Antibody variants against an addiction module antitoxin

The target was a protein from Pseudomonadota annotated as an addiction module antitoxin, or possibly one domain of it.

Target sequence: MLALEWRLAARADLLAIVDYISDDNPDAAQSLKDDIEAKLAKLRARPKLFRPGRVAGTREMVVRPNYIVIYAFDAHKVFVLRVLHAAQQWPGGQDTSS

Starting antibody Fv, heavy and light chains: VH: QVQLQESGPGLVKPSETLSLTCTVSGFTDNNGERHWVRQAPGKGLEWLGVIFDDGETNYNTPFTSRLTISVDTSKNQFSLKLSSVTAADTAVYYCARMLVIVFDHWGQGTLVTVSS VL: EIVLTQSPDFQSVTPKEKVTITCRASQSVGDFLHWYQQKPDQSPKLLIKHAKFLISGIPSRFSGSGSGTDFTLTINSLEAEDAATYYCQQNARYPLTFGQGTKLEIK

The predicted pose of the binder on its target:
């Protein structure tokens, strides 16, 4: 079973999304967070579960119709790279590291 | 540890099919993505395409009608066929692995010359 | 297709000098921009991933910066062994593309 590593950008993405939703609906924010974590637990055993993404070297885990998790993996770890809302531009426009 | 090695004919006649094989050796629990890249003499690097473990491919636009990439996991090999070659296809051909968004291993490259 | 344009195409450089190579993308690639070094008759070698993260074993005189469309590779205090061609490469979108290359020579 692979270890799970959250890259800084992905952790920041998740916090921003959860904070945004929690302002109006804390139960929905918690539900989304729980769903993401449950699906990531599956990736630790089955890292090829989701199809290759539009960024080469990554895969895209769909969470609900409107959220995706960008991830990659090697022999030891699953790397959570980004957590995006469907309205965000990917891979370009919403880069917080500029 | 992980090594990639291209093999195949170094000379191909115009209008024929260029055929290369990349042999992957060394230990890996994660195969990464299998790519082909070429470099014409004195020119830059040009990405040709990728094949995934399930046999799906993505090819660079100019090559979609002429390029076939295939994989044989039982032999730890993947291959390139480029049909209807011309002198413009003369290049060094590299196989490469992309792991976690980067090309982390490259073959040594093999020169293929398209000439009568 | 994302076009990567490097500058300069060629530079002849005195050892110990600072070298700056730029890469401009025709549209944003975020930080999915990587730098490779290719010495004559050799395969490319990864130097920098994610615009700015130096690969283990690469000398600290190499550094990268930028995001979005404008990226820079810097070599502080050039060594003779750094004579090579340098390529930027994006994997933000298919097809994957490389810059045209920057050839560095030693004076």
């Amino acid at each position: 079973m692979l270890a799970l590593e959250w890259r800084l950008a992905a952790r920041a993405d998740l916090l921003a999304i959860v904070d945004y939703i929690s302002d109006d609906n804390p139960d929905a924010a918690q539900s989304l967070k729980d769903d993401i974590e449950a699906k990531l637990a599956k990736l630790r055993a089955r890292p090829k579960l989701f199809r290759p993404g539009r960024v080469a070297g990554t895969r895209e885990m769909v969470v609900r119709p409107n959220y995706i998790v960008i991830y990659a993996f090697d022999a030891h770890k699953v790397f959570v790279l980004r957590v995006l809302h469907a309205a965000q531009q990917w891979p370009g426009g919403q880069d917080t590291s500029s | 540890q992980v090594q990639l090695q291209e093999s195949g004919p170094g000379l191909v006649k115009p209008s024929e099919t260029l055929s290369l094989t990349c042999t992957v050796s060394g230990f890996t629990d994660n195969n990464g993505e299998r790519h082909w890249v070429r470099q014409a003499p004195g020119k830059g690097l040009e990405w040709l395409g990728v094949i995934f473990d399930d046999g799906e491919t993505n090819y660079n636009t100019p090559f979609t009608s002429r390029l076939t990439i295939s994989v044989d996991t039982s032999k730890n090999q993947f291959s390139l066929k480029l049909s209807s070659v011309t002198a413009a296809d003369t290049a060094v051909y590299y196989c490469a692995r992309m792991l976690v968004i980067v090309f982390d291993h490259w073959g040594q490259g093999t020169l293929v010359t398209v000439s009568s | 297709e994302i076009v990567l344009t490097q500058s300069p195409d060629f530079q002849s450089v005195t050892p110990k000098e600072k070298v700056t190579i730029t890469c401009r993308a025709s549209q944003s690639v975020g930080d999915f921009l990587h730098w490779y070094q290719q010495k004559p008759d050799q395969s490319p070698k990864l130097l920098i991933k994610h615009a700015k993260f130096l690969i283990s074993g690469i000398p600290s005189r190499f550094s990268g910066s930028g995001s979005g469309t404008d990226f820079t590779l810097t070599i502080n205090s050039l060594e003779a062994e750094d004579a090579a061609t340098y390529y930027c490469q994006q994997n933000a979108r298919y097809p994957l593309t490389f810059g045209q290359g920057t050839k560095l020579e030693i004076k």

The site on the target combined strand residues (Arg59, Ala72, Phe73, Phe79 and Leu81) with loop residues (Lys48, Pro52 to Thr58, Asp74, Ala75 and Trp90 to Ser97). Numbering is sequential along each chain and follows no antibody scheme. All structures and binding outcomes here were computational predictions, not measured results. Each variant was compared with the parent sequence, meaning the best design up to that point.

The first variant combined heavy Asn30Lys with heavy Ile101Phe. Asn30, in CDR-H1, had grazed target Phe73, and Ile101, in CDR-H3, had rested against target Gly57. The pair was expected to reduce affinity greatly. No reliable bound structure emerged, and the effects of the new charge and the new ring could not be separated.

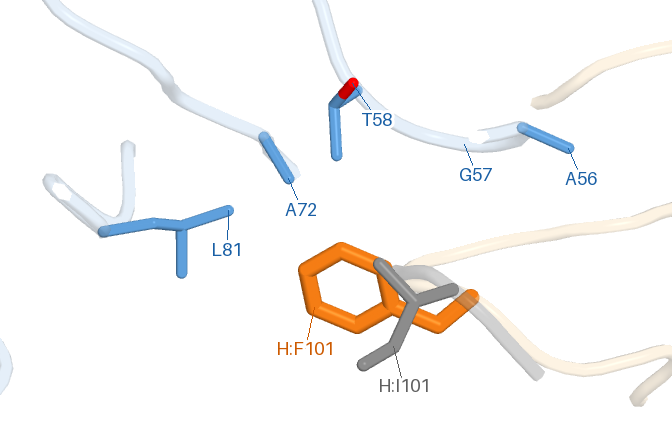
Heavy Ile101Phe near target Gly57, Thr58 and Leu81, with the old side chain in gray, the new one in orange and target residues in blue. The close-ups each come from a single predicted structure, whose polar contacts are dashed; the text follows the consensus of the predictions, so the two can differ.

Heavy Asn30His changed only the residue that grazed target Phe73. By the model, this variant was far less likely to bind. It could not be placed with confidence, and so faint an original contact did not explain the loss.

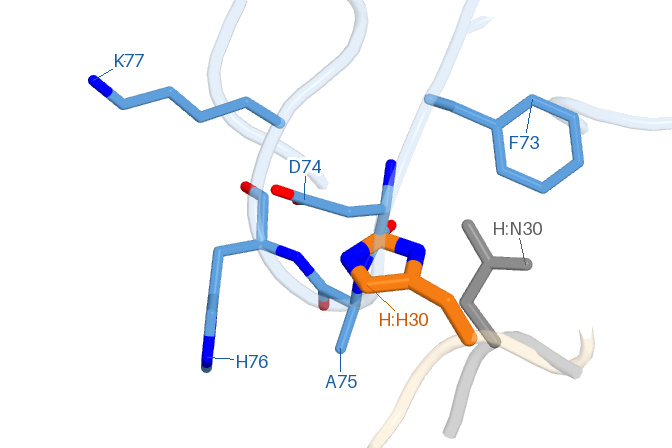
Heavy Asn30His, laid onto the parent's pose, near target Phe73, Asp74 and Ala75.

Light Ala92Phe replaced a CDR-L3 methyl group that lay against target Pro91. The modelled interaction became much weaker. The complex was left uncertain, perhaps because the ring did not fit easily beside the proline.

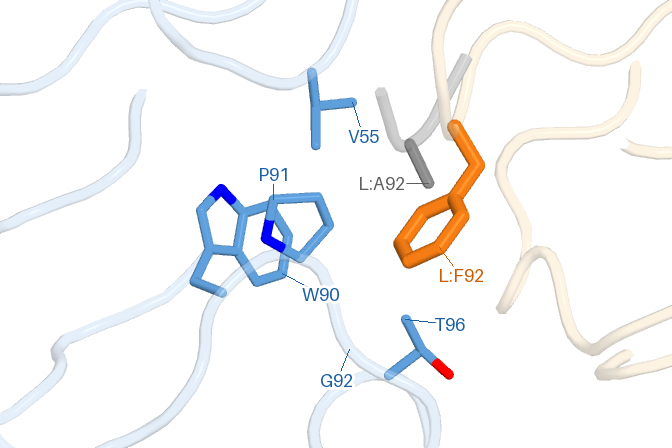
Light Ala92Phe with target Val55, Trp90 and Pro91.

Heavy Glu33Arg reversed the charge of a CDR-H1 residue that hydrogen-bonded to the backbone of target Gly57. This variant was expected to be a much weaker binder. The model found no convincing arrangement for it. An arginine side chain donates hydrogen bonds where glutamate accepts them, so it probably could not serve the same role.

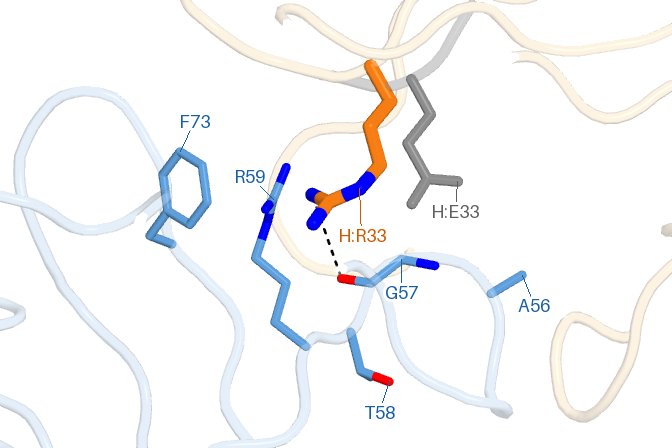
Heavy Glu33Arg with target Gly57, Arg59 and Phe73.

Heavy Glu33Asp shortened that same partner of target Gly57, while light Arg93Gln neutralized a residue lying against target Pro91. Together they were expected to reduce affinity sharply. With no dependable structure, the loss could not be assigned to either mutation.

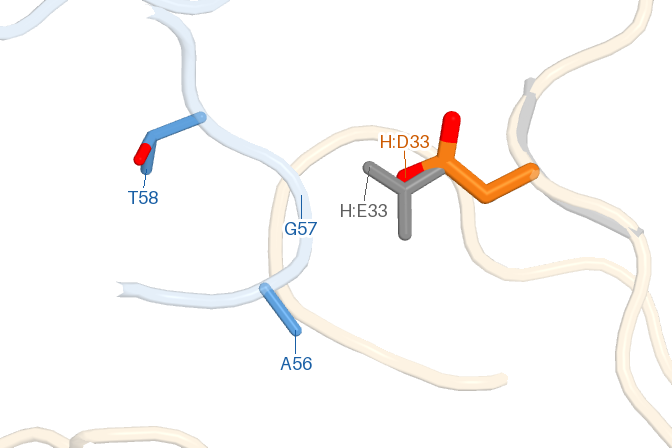
Heavy Glu33Asp, laid onto the parent's pose, near target Ala56, Gly57 and Thr58.

Light Phe53Thr was paired with light Asn91Ile. Phe53, in CDR-L2, had made no lasting target contact, whereas Asn91, in CDR-L3, had hydrogen-bonded to the backbone of target Ala56 through both its backbone and its side chain. The modelled interaction grew stronger, and both mutations entered the parent sequence. Light Ile91 kept only the backbone bond, and light Thr53 stayed out of steady contact. Elsewhere, heavy Asn31 settled against target Phe73, and heavy Asp53 gained packing with target Lys48 and a salt bridge to target Arg59. The antibody may have seated itself better, though neither mutation could be credited alone.

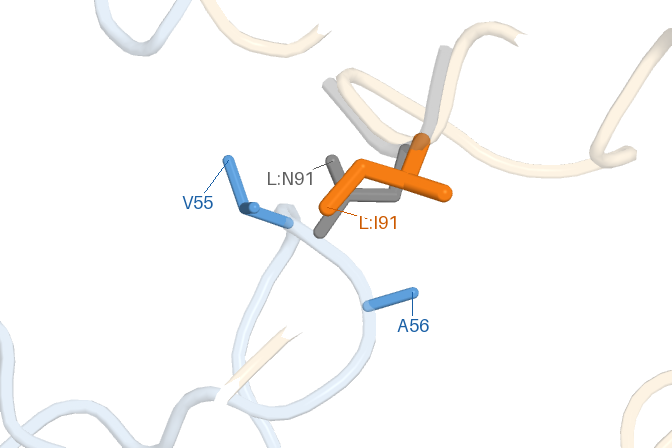
Light Asn91Ile with target Val55 and Ala56.

Light Ile91Trp enlarged the residue whose backbone bonded to target Ala56. A much weaker binder was expected. No trustworthy complex was obtained, plausibly because the indole crowded a place where the two backbones came close.

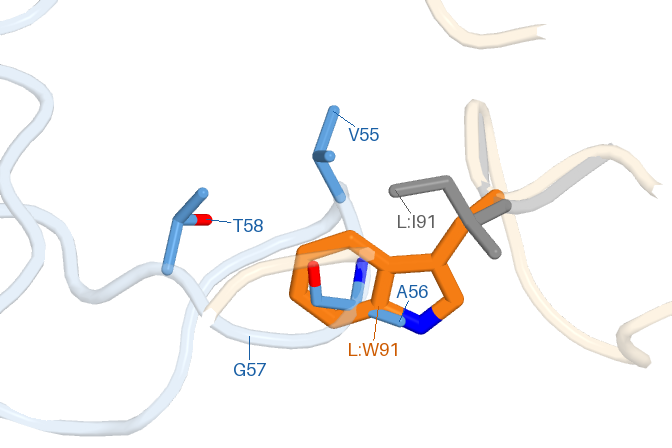
Light Ile91Trp, laid onto the parent's pose, near target Val55 to Thr58.

Light Ile91Val trimmed one carbon from the same neighbor of target Ala56. This was expected to reduce affinity greatly. The backbone bond survived, while heavy Ile101 moved from target Gly57 to Thr58. The full isoleucine may have helped position the adjacent heavy loop, but the contacts hardly explained so large an effect.

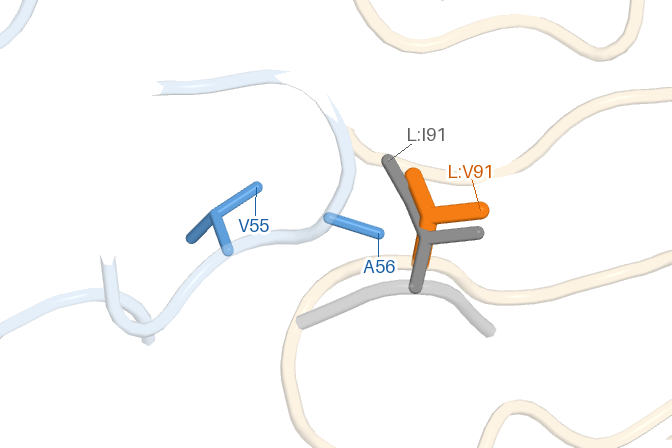
Light Ile91Val with target Val55 and Ala56.

Heavy Val100Tyr altered a CDR-H3 residue nestled among target Ala72, Phe73, Asp74 and Phe79. Binding became far less likely, by the model. The antibody had no well-defined placement, suggesting that a space suited to valine could not take a phenol ring.

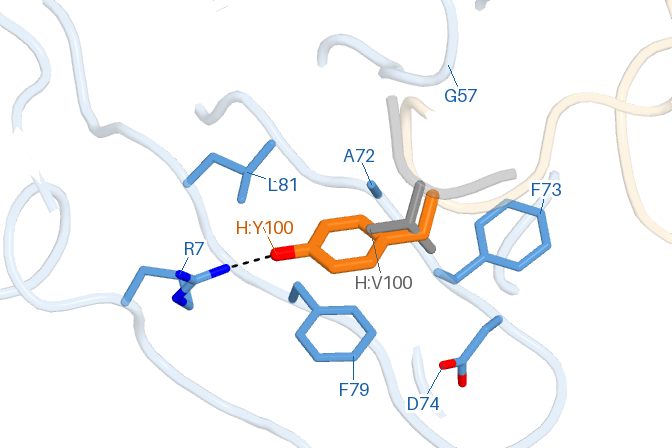
Heavy Val100Tyr with target Ala72, Phe73, Asp74 and Phe79.

Heavy Asn30Thr came with heavy Ile101Tyr. In this parent sequence, Asn30 brushed target Lys48 and Ile101 still lay on target Gly57. The modelled interaction was much weaker, and no reliable structure resulted. Both variants with a ring at heavy 101 had also lost heavy Asn30, whose replacement by histidine was damaging by itself, so the rings were not necessarily responsible.

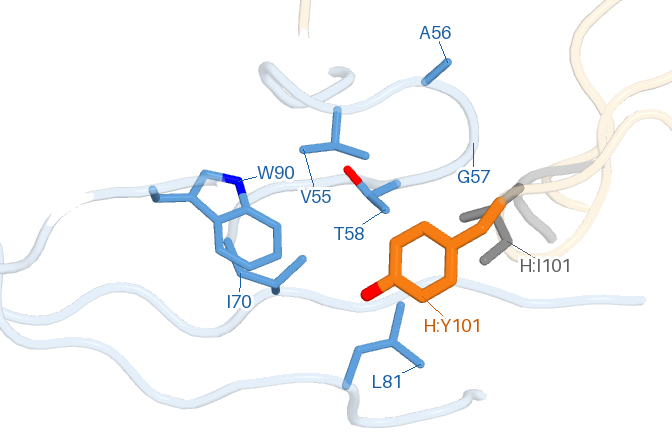
Heavy Ile101Tyr with target Gly57, Thr58, Ile70 and Leu81.

Light Leu96Asn put a polar amide where a CDR-L3 leucine had pressed against target Ala56. The variant was expected to be a weaker binder. Asparagine only skimmed the alanine, so the likely cost was lost hydrophobic packing around its methyl group.

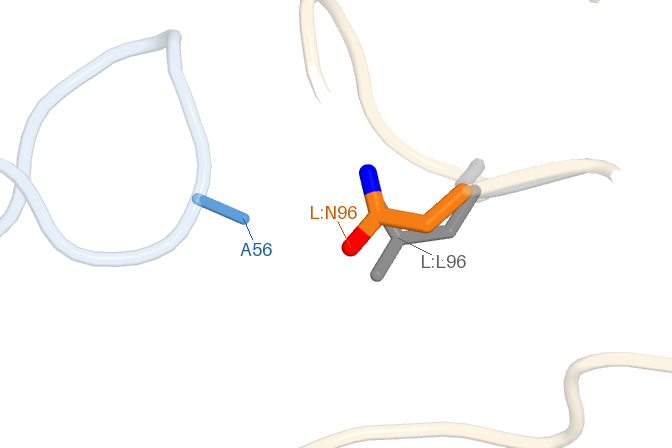
Light Leu96Asn with target Ala56.

Heavy Phe52Met replaced a CDR-H2 ring that rested on target Pro52. A large drop in affinity was predicted. Methionine still reached the proline, so contact alone was apparently insufficient. Proline stacks favorably on aromatic faces, which a flexible thioether probably imitated poorly.

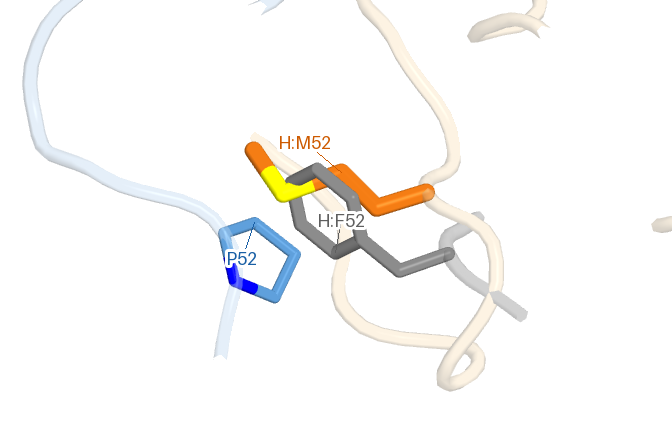
Heavy Phe52Met with target Pro52.

Heavy Ile101Met exchanged the branched side chain on target Gly57 for a longer, unbranched one. It was expected to enhance affinity and was carried into the parent sequence. Methionine kept that contact and extended to target Thr58 and Leu81, probably helped by its reach and flexibility. Heavy Asp29 also came against target Ala75, while heavy Glu33 lost its hydrogen bond to target Gly57.

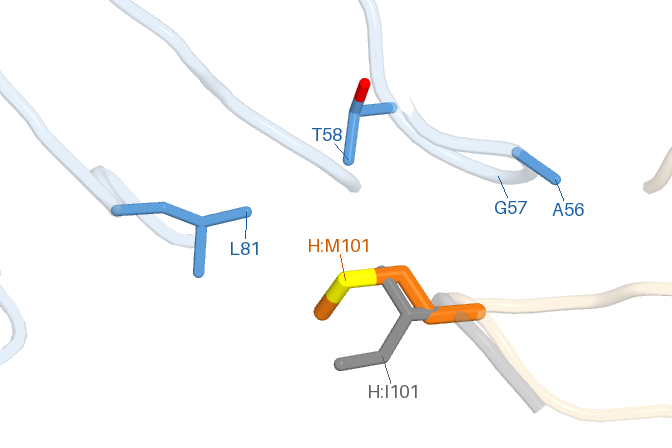
Heavy Ile101Met with target Gly57, Thr58 and Leu81.

Heavy Asp53Asn removed the charge from a CDR-H2 residue that formed salt bridges with target Lys48 and Arg59. The modelled interaction weakened. Asparagine still lay against the lysine and hydrogen-bonded to the arginine, and heavy Asp29 traded its contact with target Ala75 for a backbone hydrogen bond to target Lys48. These bonds apparently did not make up for the lost charge pairing.

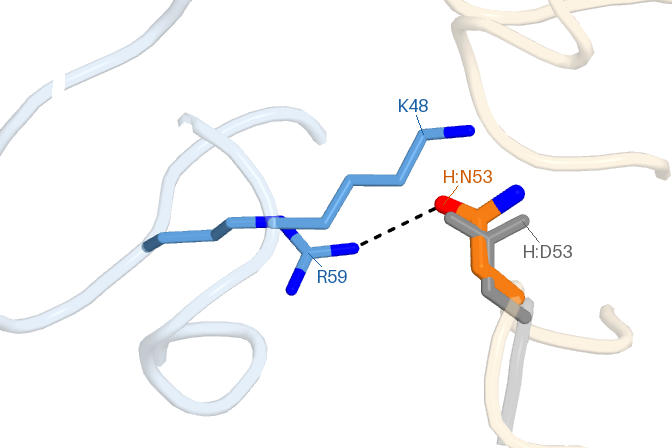
Heavy Asp53Asn with target Lys48 and Arg59.

Light Ala92Trp enlarged an alanine that by now only brushed target Arg54, Val55 and Pro91. By the model, the variant was less likely to bind. Tryptophan did lie against target Pro91, but light Phe32 lost that proline and heavy Asp29 lost target Ala75. The new packing seemed to come at the expense of existing contacts.

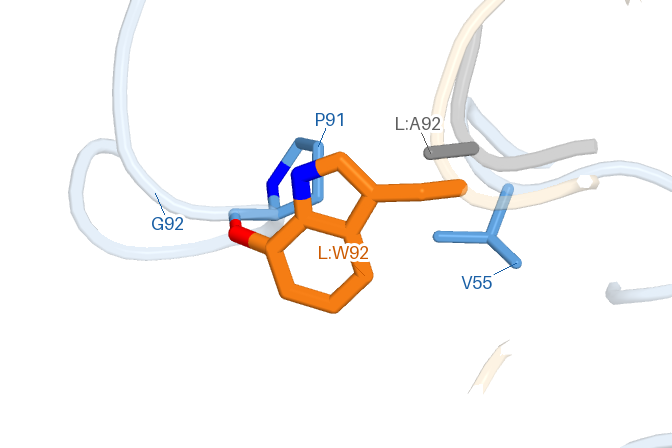
Light Ala92Trp with target Val55, Pro91 and Gly92.

Light Ile91Ser placed a small polar side chain on the backbone partner of target Ala56. It was expected to reduce affinity severely, and the bound arrangement became uncertain. Taken with valine and tryptophan, this suggested that the position depended on isoleucine's particular size and nonpolar shape.

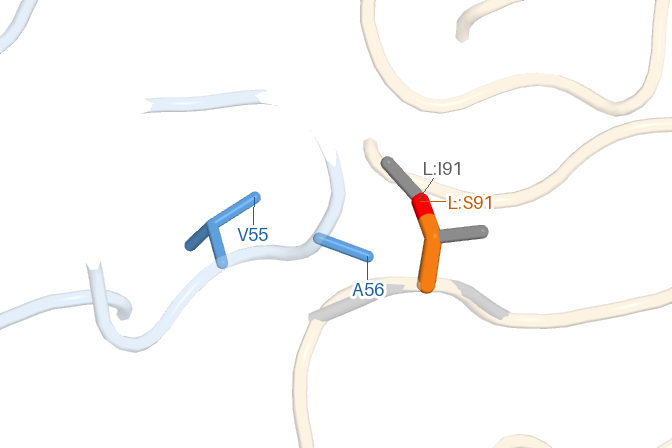
Light Ile91Ser, laid onto the parent's pose, near target Val55 and Ala56.

Heavy Glu33Asp was then made alone, in a parent sequence where the glutamate only grazed target Gly57. The variant was expected to be a stronger binder, and the mutation was kept. Aspartate grazed the same glycine, so the contacts did not explain the gain. Its earlier poor showing could have reflected either the accompanying light Arg93Gln or the different parent, in which glutamate still made its hydrogen bond.

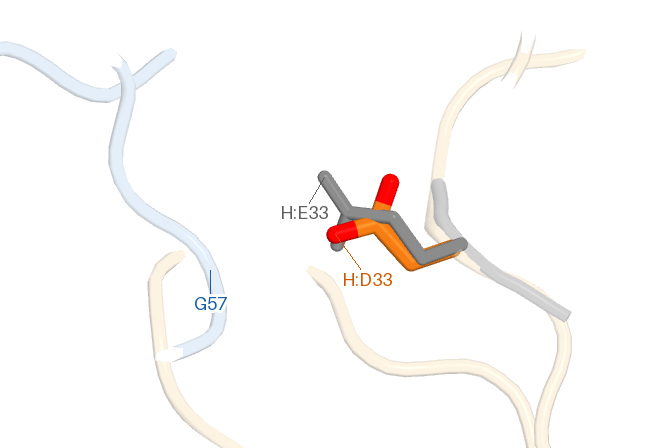
Heavy Glu33Asp with target Gly57.

The best design overall carried heavy Glu33Asp and Ile101Met with light Phe53Thr and Asn91Ile. It was expected to be a much stronger binder than the starting antibody, and its interface was predicted with confidence.

Its sequence was: VH: QVQLQESGPGLVKPSETLSLTCTVSGFTDNNGDRHWVRQAPGKGLEWLGVIFDDGETNYNTPFTSRLTISVDTSKNQFSLKLSSVTAADTAVYYCARMLVMVFDHWGQGTLVTVSS VL: EIVLTQSPDFQSVTPKEKVTITCRASQSVGDFLHWYQQKPDQSPKLLIKHAKTLISGIPSRFSGSGSGTDFTLTINSLEAEDAATYYCQQIARYPLTFGQGTKLEIK

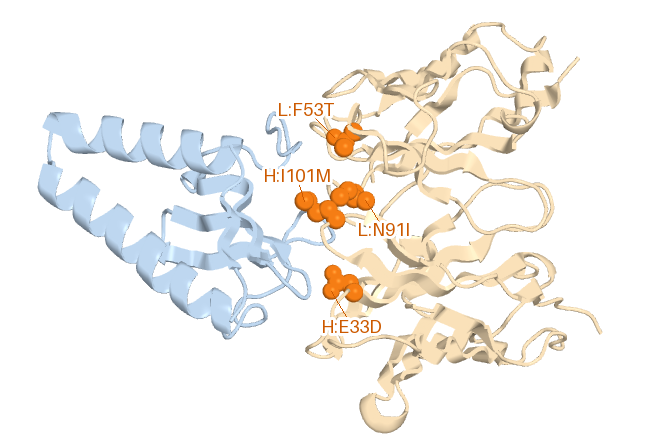
The whole final complex, with the target in pale blue, the antibody in pale orange and side chains that differ from the start as orange spheres.

The predictions favored a close, largely nonpolar fit around target Ala56 and Gly57. On the light chain, this meant isoleucine at 91, with its backbone hydrogen bond, and leucine at 96, alongside Tyr94. On the heavy chain, it meant Met98 together with a flexible methionine at 101 that reached target Leu81. Around that center, the model preferred a compact valine at heavy 100 against target Phe79, an aromatic ring at heavy 52 on target Pro52, and a negative charge at heavy 53 for target Lys48 and Arg59. Aspartate suited heavy 33 in the final setting, and a small residue at light 92 appeared to leave light Phe32 free to cover target Pro91.

The predictions argued against large rings at light 91, light 92 or heavy 100, smaller side chains at light 91, a polar amide at light 96, arginine at heavy 33, and replacing heavy Asn30. Keeping a contact was not enough when the ring, charge or shape behind it had changed.